Student: The target is a fimbrial protein from Yersinia.

Target sequence: MAKTCEVLTPKINVPMGAVLKNTFKGVGSTSGERNFDIEVLCRGGVQANIVWQGGSSNGVITADSTSTSAGMGIQIFERDAPLVFDAEQPLGSLSTLTKLPYKARFYQTENRIAAGSLMTTAAFTVNYK

Starting minibinder: MKIKKFLVYLNAYILDPDDPQKSYEDFKENIKNPPEKFKEDPEIKKHFIKLAEEIKKKYGLKD

In silico complex, binder last:
């Protein structure tokens, strides 16, 4: 059996919605938590890991240059901890459909918030053997 | 060993409580004239159109 992995949702859009800027009380304030899953289908009993890109310490992705807001980012959690970027996270041995659960929430990154669009992008790579 | 890269878009809007209607109108303009990186993906545009309708309803805004 050929060893393969694929991600079943190749275009993953997490609808974060909208928040009022006065909800936030200073750097580190959070609101608007949402859950999302990444579904990975692996065949042949592969050893897999995932590497996330696009964020920094504390699991925070900052706004793209196309955003019109300021002072806000998106924080991603893996279970109860901030997502670790740029490091291999083991998924173990995979031989079936696996759902990888995450949480995302607004995270205030600067003292002042400017209203507008907040466009963030993260990337991940699934490596397997 | 195989490597596949995937993108996750987490997009949102921050409203100004002092002028929420203006904030909404600016959001709609960004959907009609999207940043260069998004205009090549019609599924993302559909998602933002739906989000704009939800925001209008949630905050009682008008077109």
């Amino acid at each position: 059996m050929a060893k393969t992995c694929e991600v079943l949702t190749p275009k993953i859009n997490v609808p974060m919605g909208a928040v009022l800027k006065n909800t936030f009380k200073g750097v580190g304030s959070t609101s608007g938590e949402r859950n999302f899953d990444i579904e990975v289908l692996c065949r042949g009993g592969v050893q897999a890991n995932i590497v996330w890109q696009g964020g920094s310490s504390n699991g925070v992705i900052t706004a793209d240059s196309t955003s019109t807001s300021a002072g806000m980012g998106i924080q991603i959690f893996e279970r109860d901890a901030p997502l670790v970027f740029d490091a291999e996270q083991p998924l173990g041995s995979l031989s079936t459909l696996t759902k990888l659960p995450y949480k995302a929430r607004f995270y205030q990154t600067e003292n002042r918030i400017a209203a507008g669009s907040l466009m963030t992008t993260a990337a991940f790579t699934v490596n397997y053997k | 060993m195989k490597i596949k890269k995937f993108l996750v878009y987490l997009n949102a809007y921050i409203l100004d409580p002092d002028d929420p209607q203006k904030s909404y109108e600016d959001f709609k303009e960004n959907i009609k004239n999207p940043p260069e990186k998004f205009k090549e993906d019609p599924e993302i545009k559909k998602h933002f159109i739906k989000l704009a309708e939800e925001i209008k309803k949630k905050y009682g805004l008008k077109d």

Tutor: All structures and outcomes here are computed predictions, not experimental measurements.

Student: Binder strand residue L10 contacts target V14, M16, I74 and I76, while binder A12 contacts target M16 and F106. What would you expect from L10A+A12L?

Tutor: Expect weaker binding, likely. The binder cannot be placed reliably. Alanine may leave a hydrophobic pocket empty while leucine crowds a smaller one, but neither can be blamed alone.

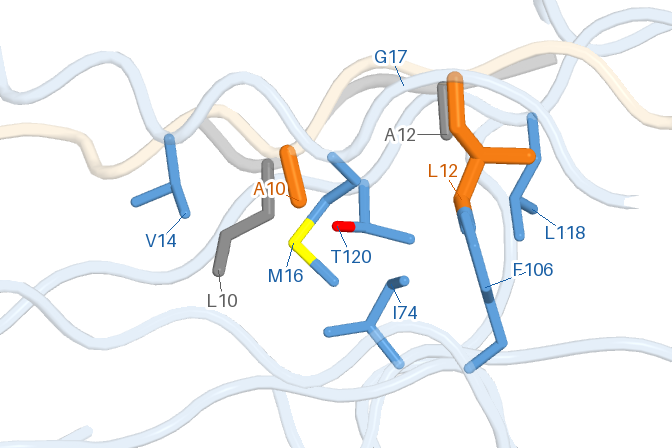
L10A+A12L near target M16, I74 and F106, with old side chains gray, new ones orange and target residues blue. In every panel, a dashed line is a polar contact in that particular model; some don't hold up in repeat predictions, and the text doesn't count them.

Student: Binder helix residue L51 rests against target G17. Is L51D expected to increase affinity?

Tutor: No change is expected. Aspartate only grazes target P15 and G17, suggesting that the leucine contact contributes little.

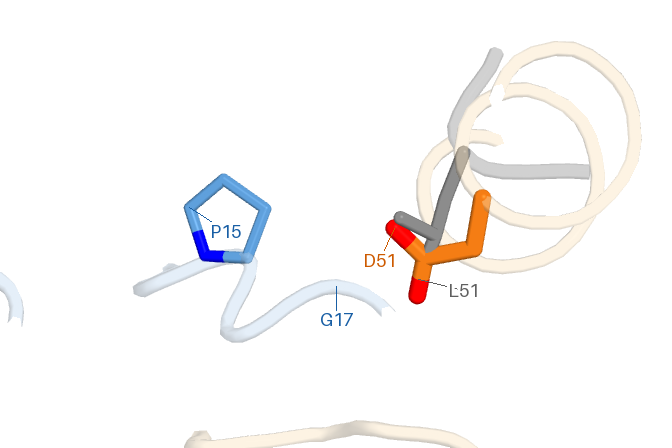
L51D beside target P15 and G17.

Student: Binder loop residue K4 makes a backbone hydrogen bond with target V126, and helix residue F48 touches target M119. Can you summarise K4V+F48V?

Tutor: Unaltered binding is predicted. V4 keeps the bond and reaches target V7, while V48 largely loses target M119. These effects may be small or may cancel.

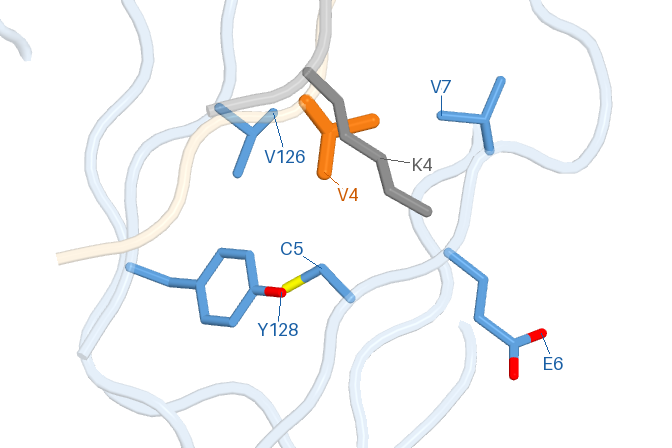
K4V near target V7, V126 and Y128.

Student: Binder strand residue F6 lies against target V7, P10 and F124, and loop residue D41 forms a salt bridge with target K11. What would you expect from F6Y+D41M?

Tutor: Expect stronger binding, probably, so this design becomes the incumbent. Tyrosine keeps the ring contacts and adds a hydrogen bond to the backbone of target V7. Methionine trades the salt bridge for packing along target K11, I12 and N13. Either mutation could explain the gain.

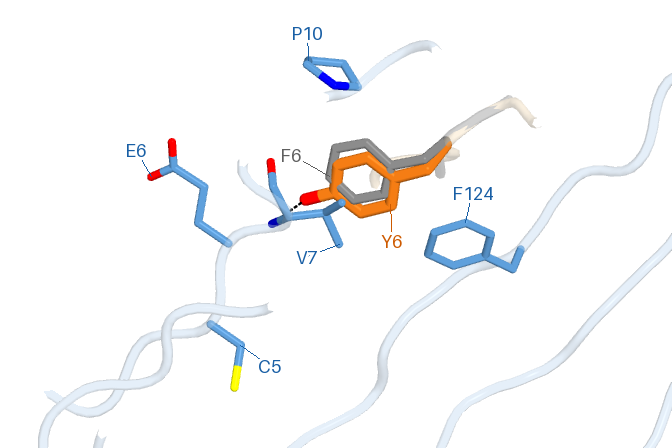
F6Y among target V7, P10 and F124.

Student: Binder strand residue Y13 covers target G116 and S117. Is Y13D expected to increase affinity?

Tutor: No; a decrease is expected. Aspartate retains the backbone hydrogen bonds with target G17 and V19 but loses the packing. A broad ring probably suits this surface better than a short, charged group.

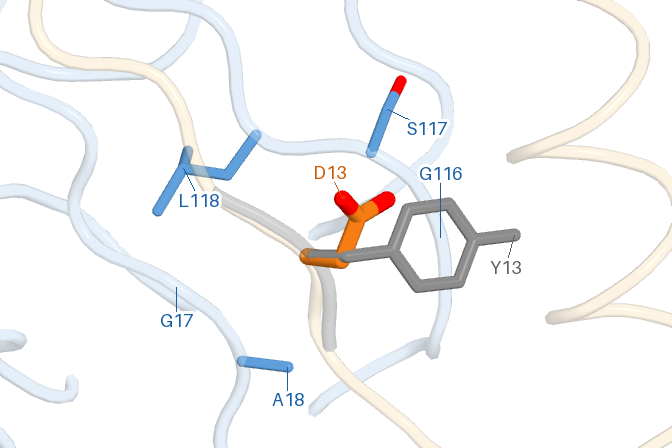
Y13D near target G17, G116 and S117.

Student: On the binder strand, L7 touches target K11 and A123, and Y9 touches target K11 and T121. How would you summarise L7K+Y9F?

Tutor: Predicted binding is unaltered. Lysine loses the packing, phenylalanine keeps it, and both preserve their backbone hydrogen bonds, which may matter more here. Binder E40 also gains a salt bridge with target K11.

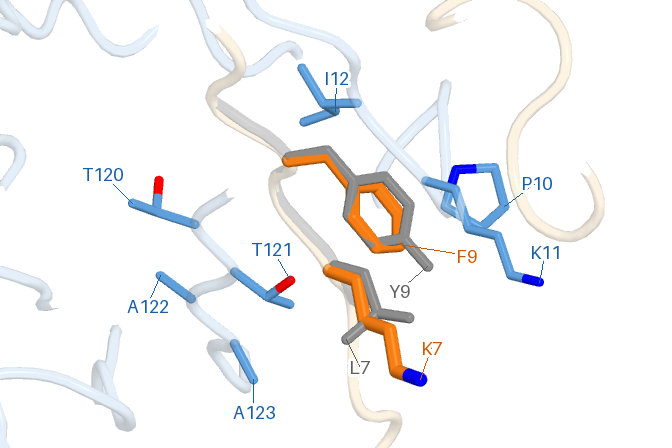
L7K+Y9F beside target K11, T121 and A123.

Student: F27, in the binder's first helix, has no consistent target contact. What would you expect from F27L?

Tutor: Expect stronger binding, probably, and F27L joins the incumbent. Leucine has no consistent target contact either. Binder I14 gains contact with target S69, and binder L15 with target A18, so the binder may settle differently, but no direct contact explains the result.

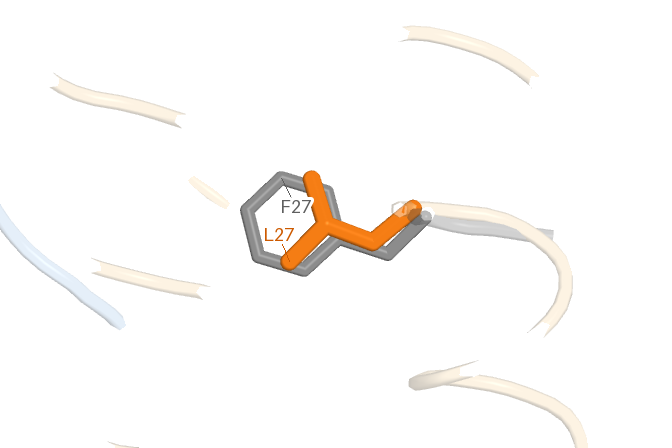
F27L, with no target residue close enough to draw.

Student: Binder strand residue I14 sits among target K21, S69, M72, F106, A115 and L118. Is I14F expected to increase affinity?

Tutor: No change is expected. The ring reaches target V19 and F24 but leaves K21, S69 and A115, apparently an even exchange.

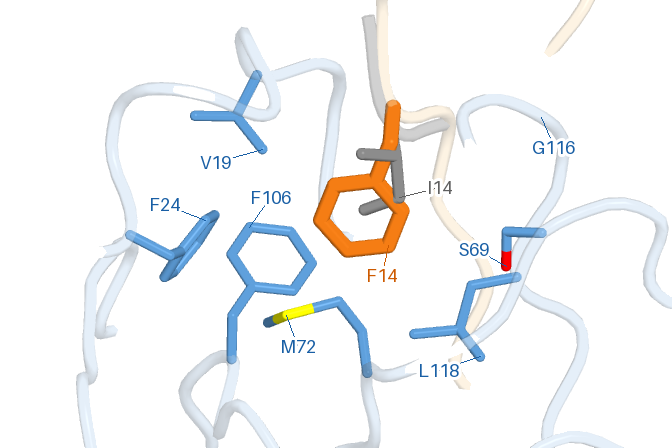
I14F among target V19, F24, M72 and F106.

Student: Back to binder Y9, against target K11 and T121. What is the consequence of Y9F alone?

Tutor: Unaltered binding is predicted. The packing persists, as do the backbone bonds with target I12 and V14, so the hydroxyl seems dispensable.

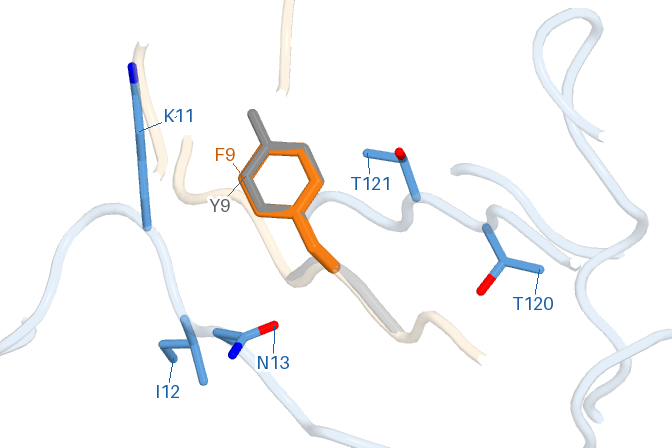
Y9F beside target K11 and T121.

Student: And what would you expect from L7Q, replacing the binder leucine against target K11 and A123?

Tutor: Expect roughly unchanged binding. Like lysine, glutamine loses that packing but keeps the backbone bonds with target P10 and I12. This position seems to contribute mainly through its backbone.

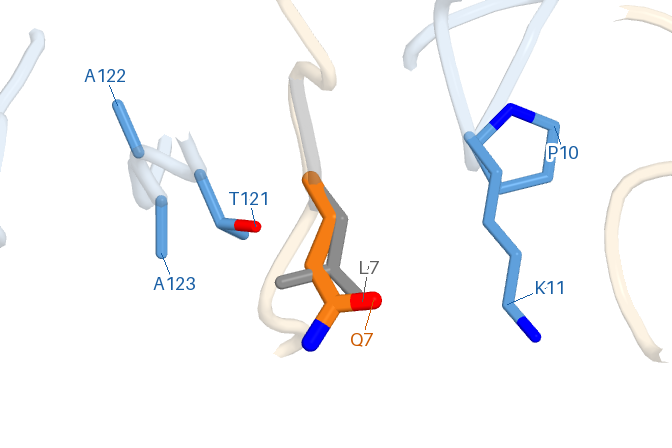
L7Q near target P10, K11 and A123.

Student: Binder strand residue V8 points toward target I12, W52 and F124, and helix residue H47 touches target P15. Is V8W+H47K expected to increase affinity?

Tutor: No; a large decrease is expected. Tryptophan reaches further, contacting target I61 and I76 among others, while binder L10 loses its own contact with target I76. Lysine keeps target P15 and hydrogen-bonds to target N13. The bulky ring may disturb the strand's fit despite its added contacts, though H47K could share responsibility.

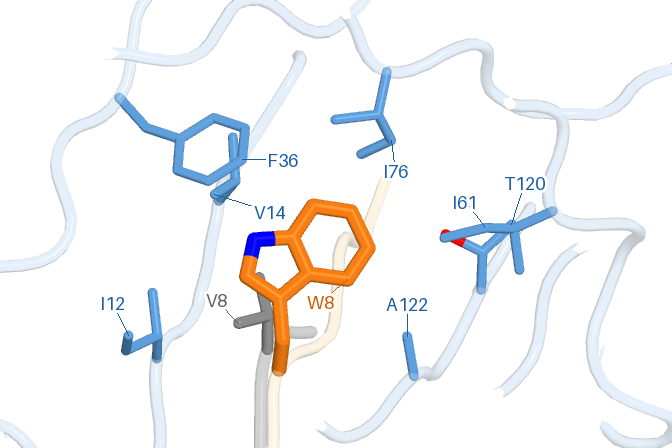
V8W among target I12, F36, I61 and I76.

Student: Binder I14 occupies that largely hydrophobic site around target M72, F106 and L118. Can you summarise I14T?

Tutor: Modelled binding is unaltered. Threonine keeps target K21, M72 and A115 but loses S69, F106 and L118. Both threonine and phenylalanine preserve the backbone bond with target G116, which may help explain the tolerance.

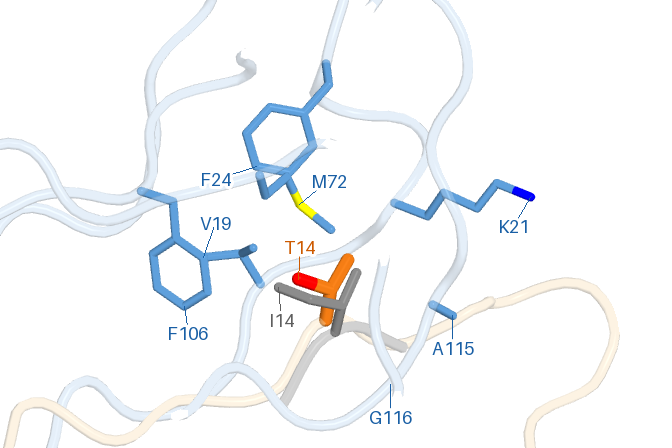
I14T near target K21, M72 and A115.

Student: P20, in the binder's first helix, makes no lasting target contact. What would you expect from P20L?

Tutor: Expect stronger binding, probably, so P20L is carried forward. The new leucine only brushes the target's own L20, too little to explain the gain. Replacing proline may steady the binder's helix.

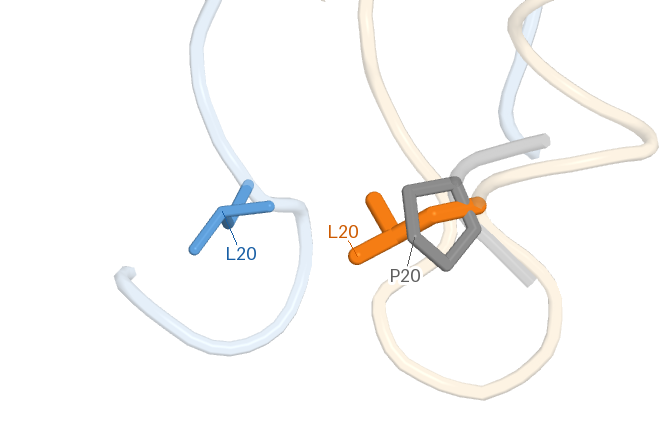
Binder P20L beside target L20.

Student: Binder K4 now just skims target F124 and T125, while binder V8 contacts target I12, F36, W52 and F124. Is K4D+V8I expected to increase affinity?

Tutor: No change is expected. Aspartate remains peripheral, which may be why the charge reversal is tolerated. Isoleucine exchanges one hydrophobic partner for another, target F124 for V14.

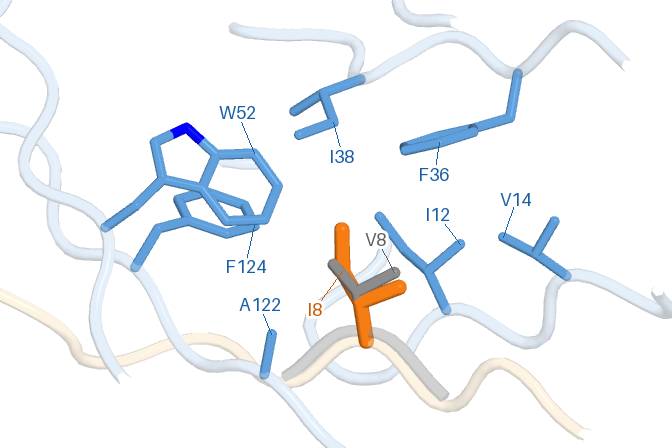
V8I among target I12, V14, F36 and W52.

Student: Binder L51 still rests on target G17. How would you summarise L51K?

Tutor: Reduced binding is predicted. Lysine also touches target G17, so the contacts don't explain it. Aspartate is tolerated in the starting design, which hints that positive charge or length is the problem, although the backgrounds differ.

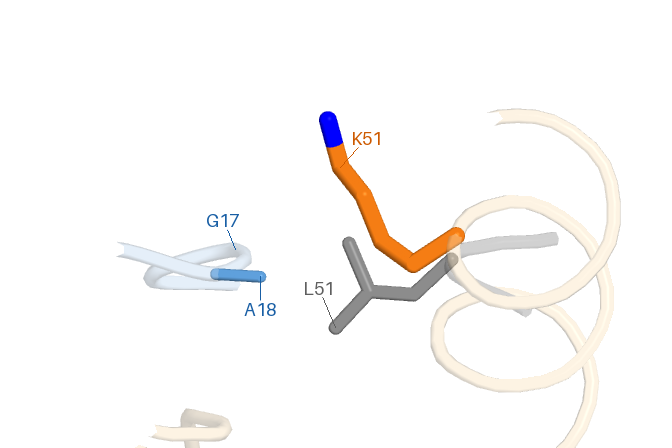
L51K beside target G17 and A18.

Student: What would you expect from V8I alone, in the pocket lined by target I12, F36, W52 and F124?

Tutor: Expect roughly unchanged binding. Isoleucine gains target V14 and A122 and loses F124. The pocket seems to accept an extra carbon without rewarding it.

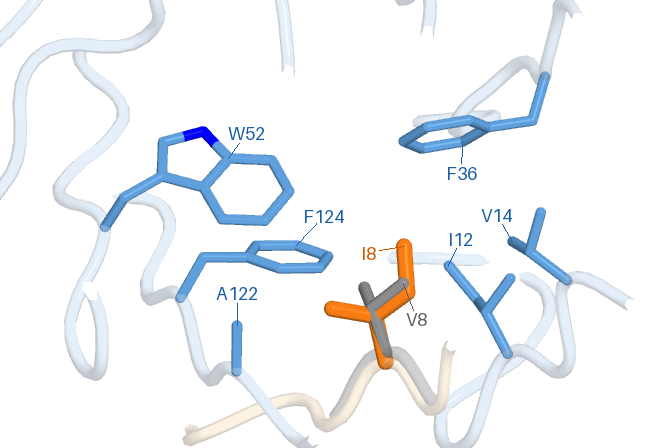
V8I near target V14, A122 and F124.

Student: Which design ranks highest overall?

Tutor: The incumbent carrying F6Y+P20L+F27L+D41M. It is predicted to bind far better than the start, and its interface is modelled with confidence.

Its sequence: MKIKKYLVYLNAYILDPDDLQKSYEDLKENIKNPPEKFKEMPEIKKHFIKLAEEIKKKYGLKD

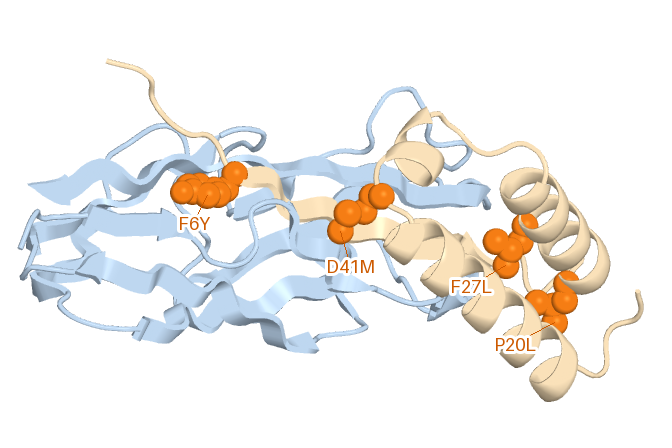
The whole complex, with the target pale blue, the binder pale orange and the F6Y+P20L+F27L+D41M side chains as orange spheres.

Student: What does this target want from a binder?

Tutor: The predictions favor a strand, binder positions 6 to 15, whose backbone pairs with target P10 to K21 on one side and G116 to F124 on the other. Alternating side chains fill the hydrophobic groove between them. The favored pattern is an aromatic ring at 6, valine or isoleucine at 8, leucine at 10 and alanine at 12, though the evidence for 6, 10 and 12 comes from paired mutations. Tyrosine is preferred to aspartate at 13. Positions 7 and 14 are more forgiving, and 9 accepts tyrosine or phenylalanine.

Beyond the strand, the predictions favor methionine at binder position 41, together with tyrosine at 6, and leucines at 20 and 27, which probably act through the binder's fold. They argue against Y13D, L51K, L10A+A12L and especially V8W+H47K. Matching each side chain to its space in the groove appears to matter more than adding contacts.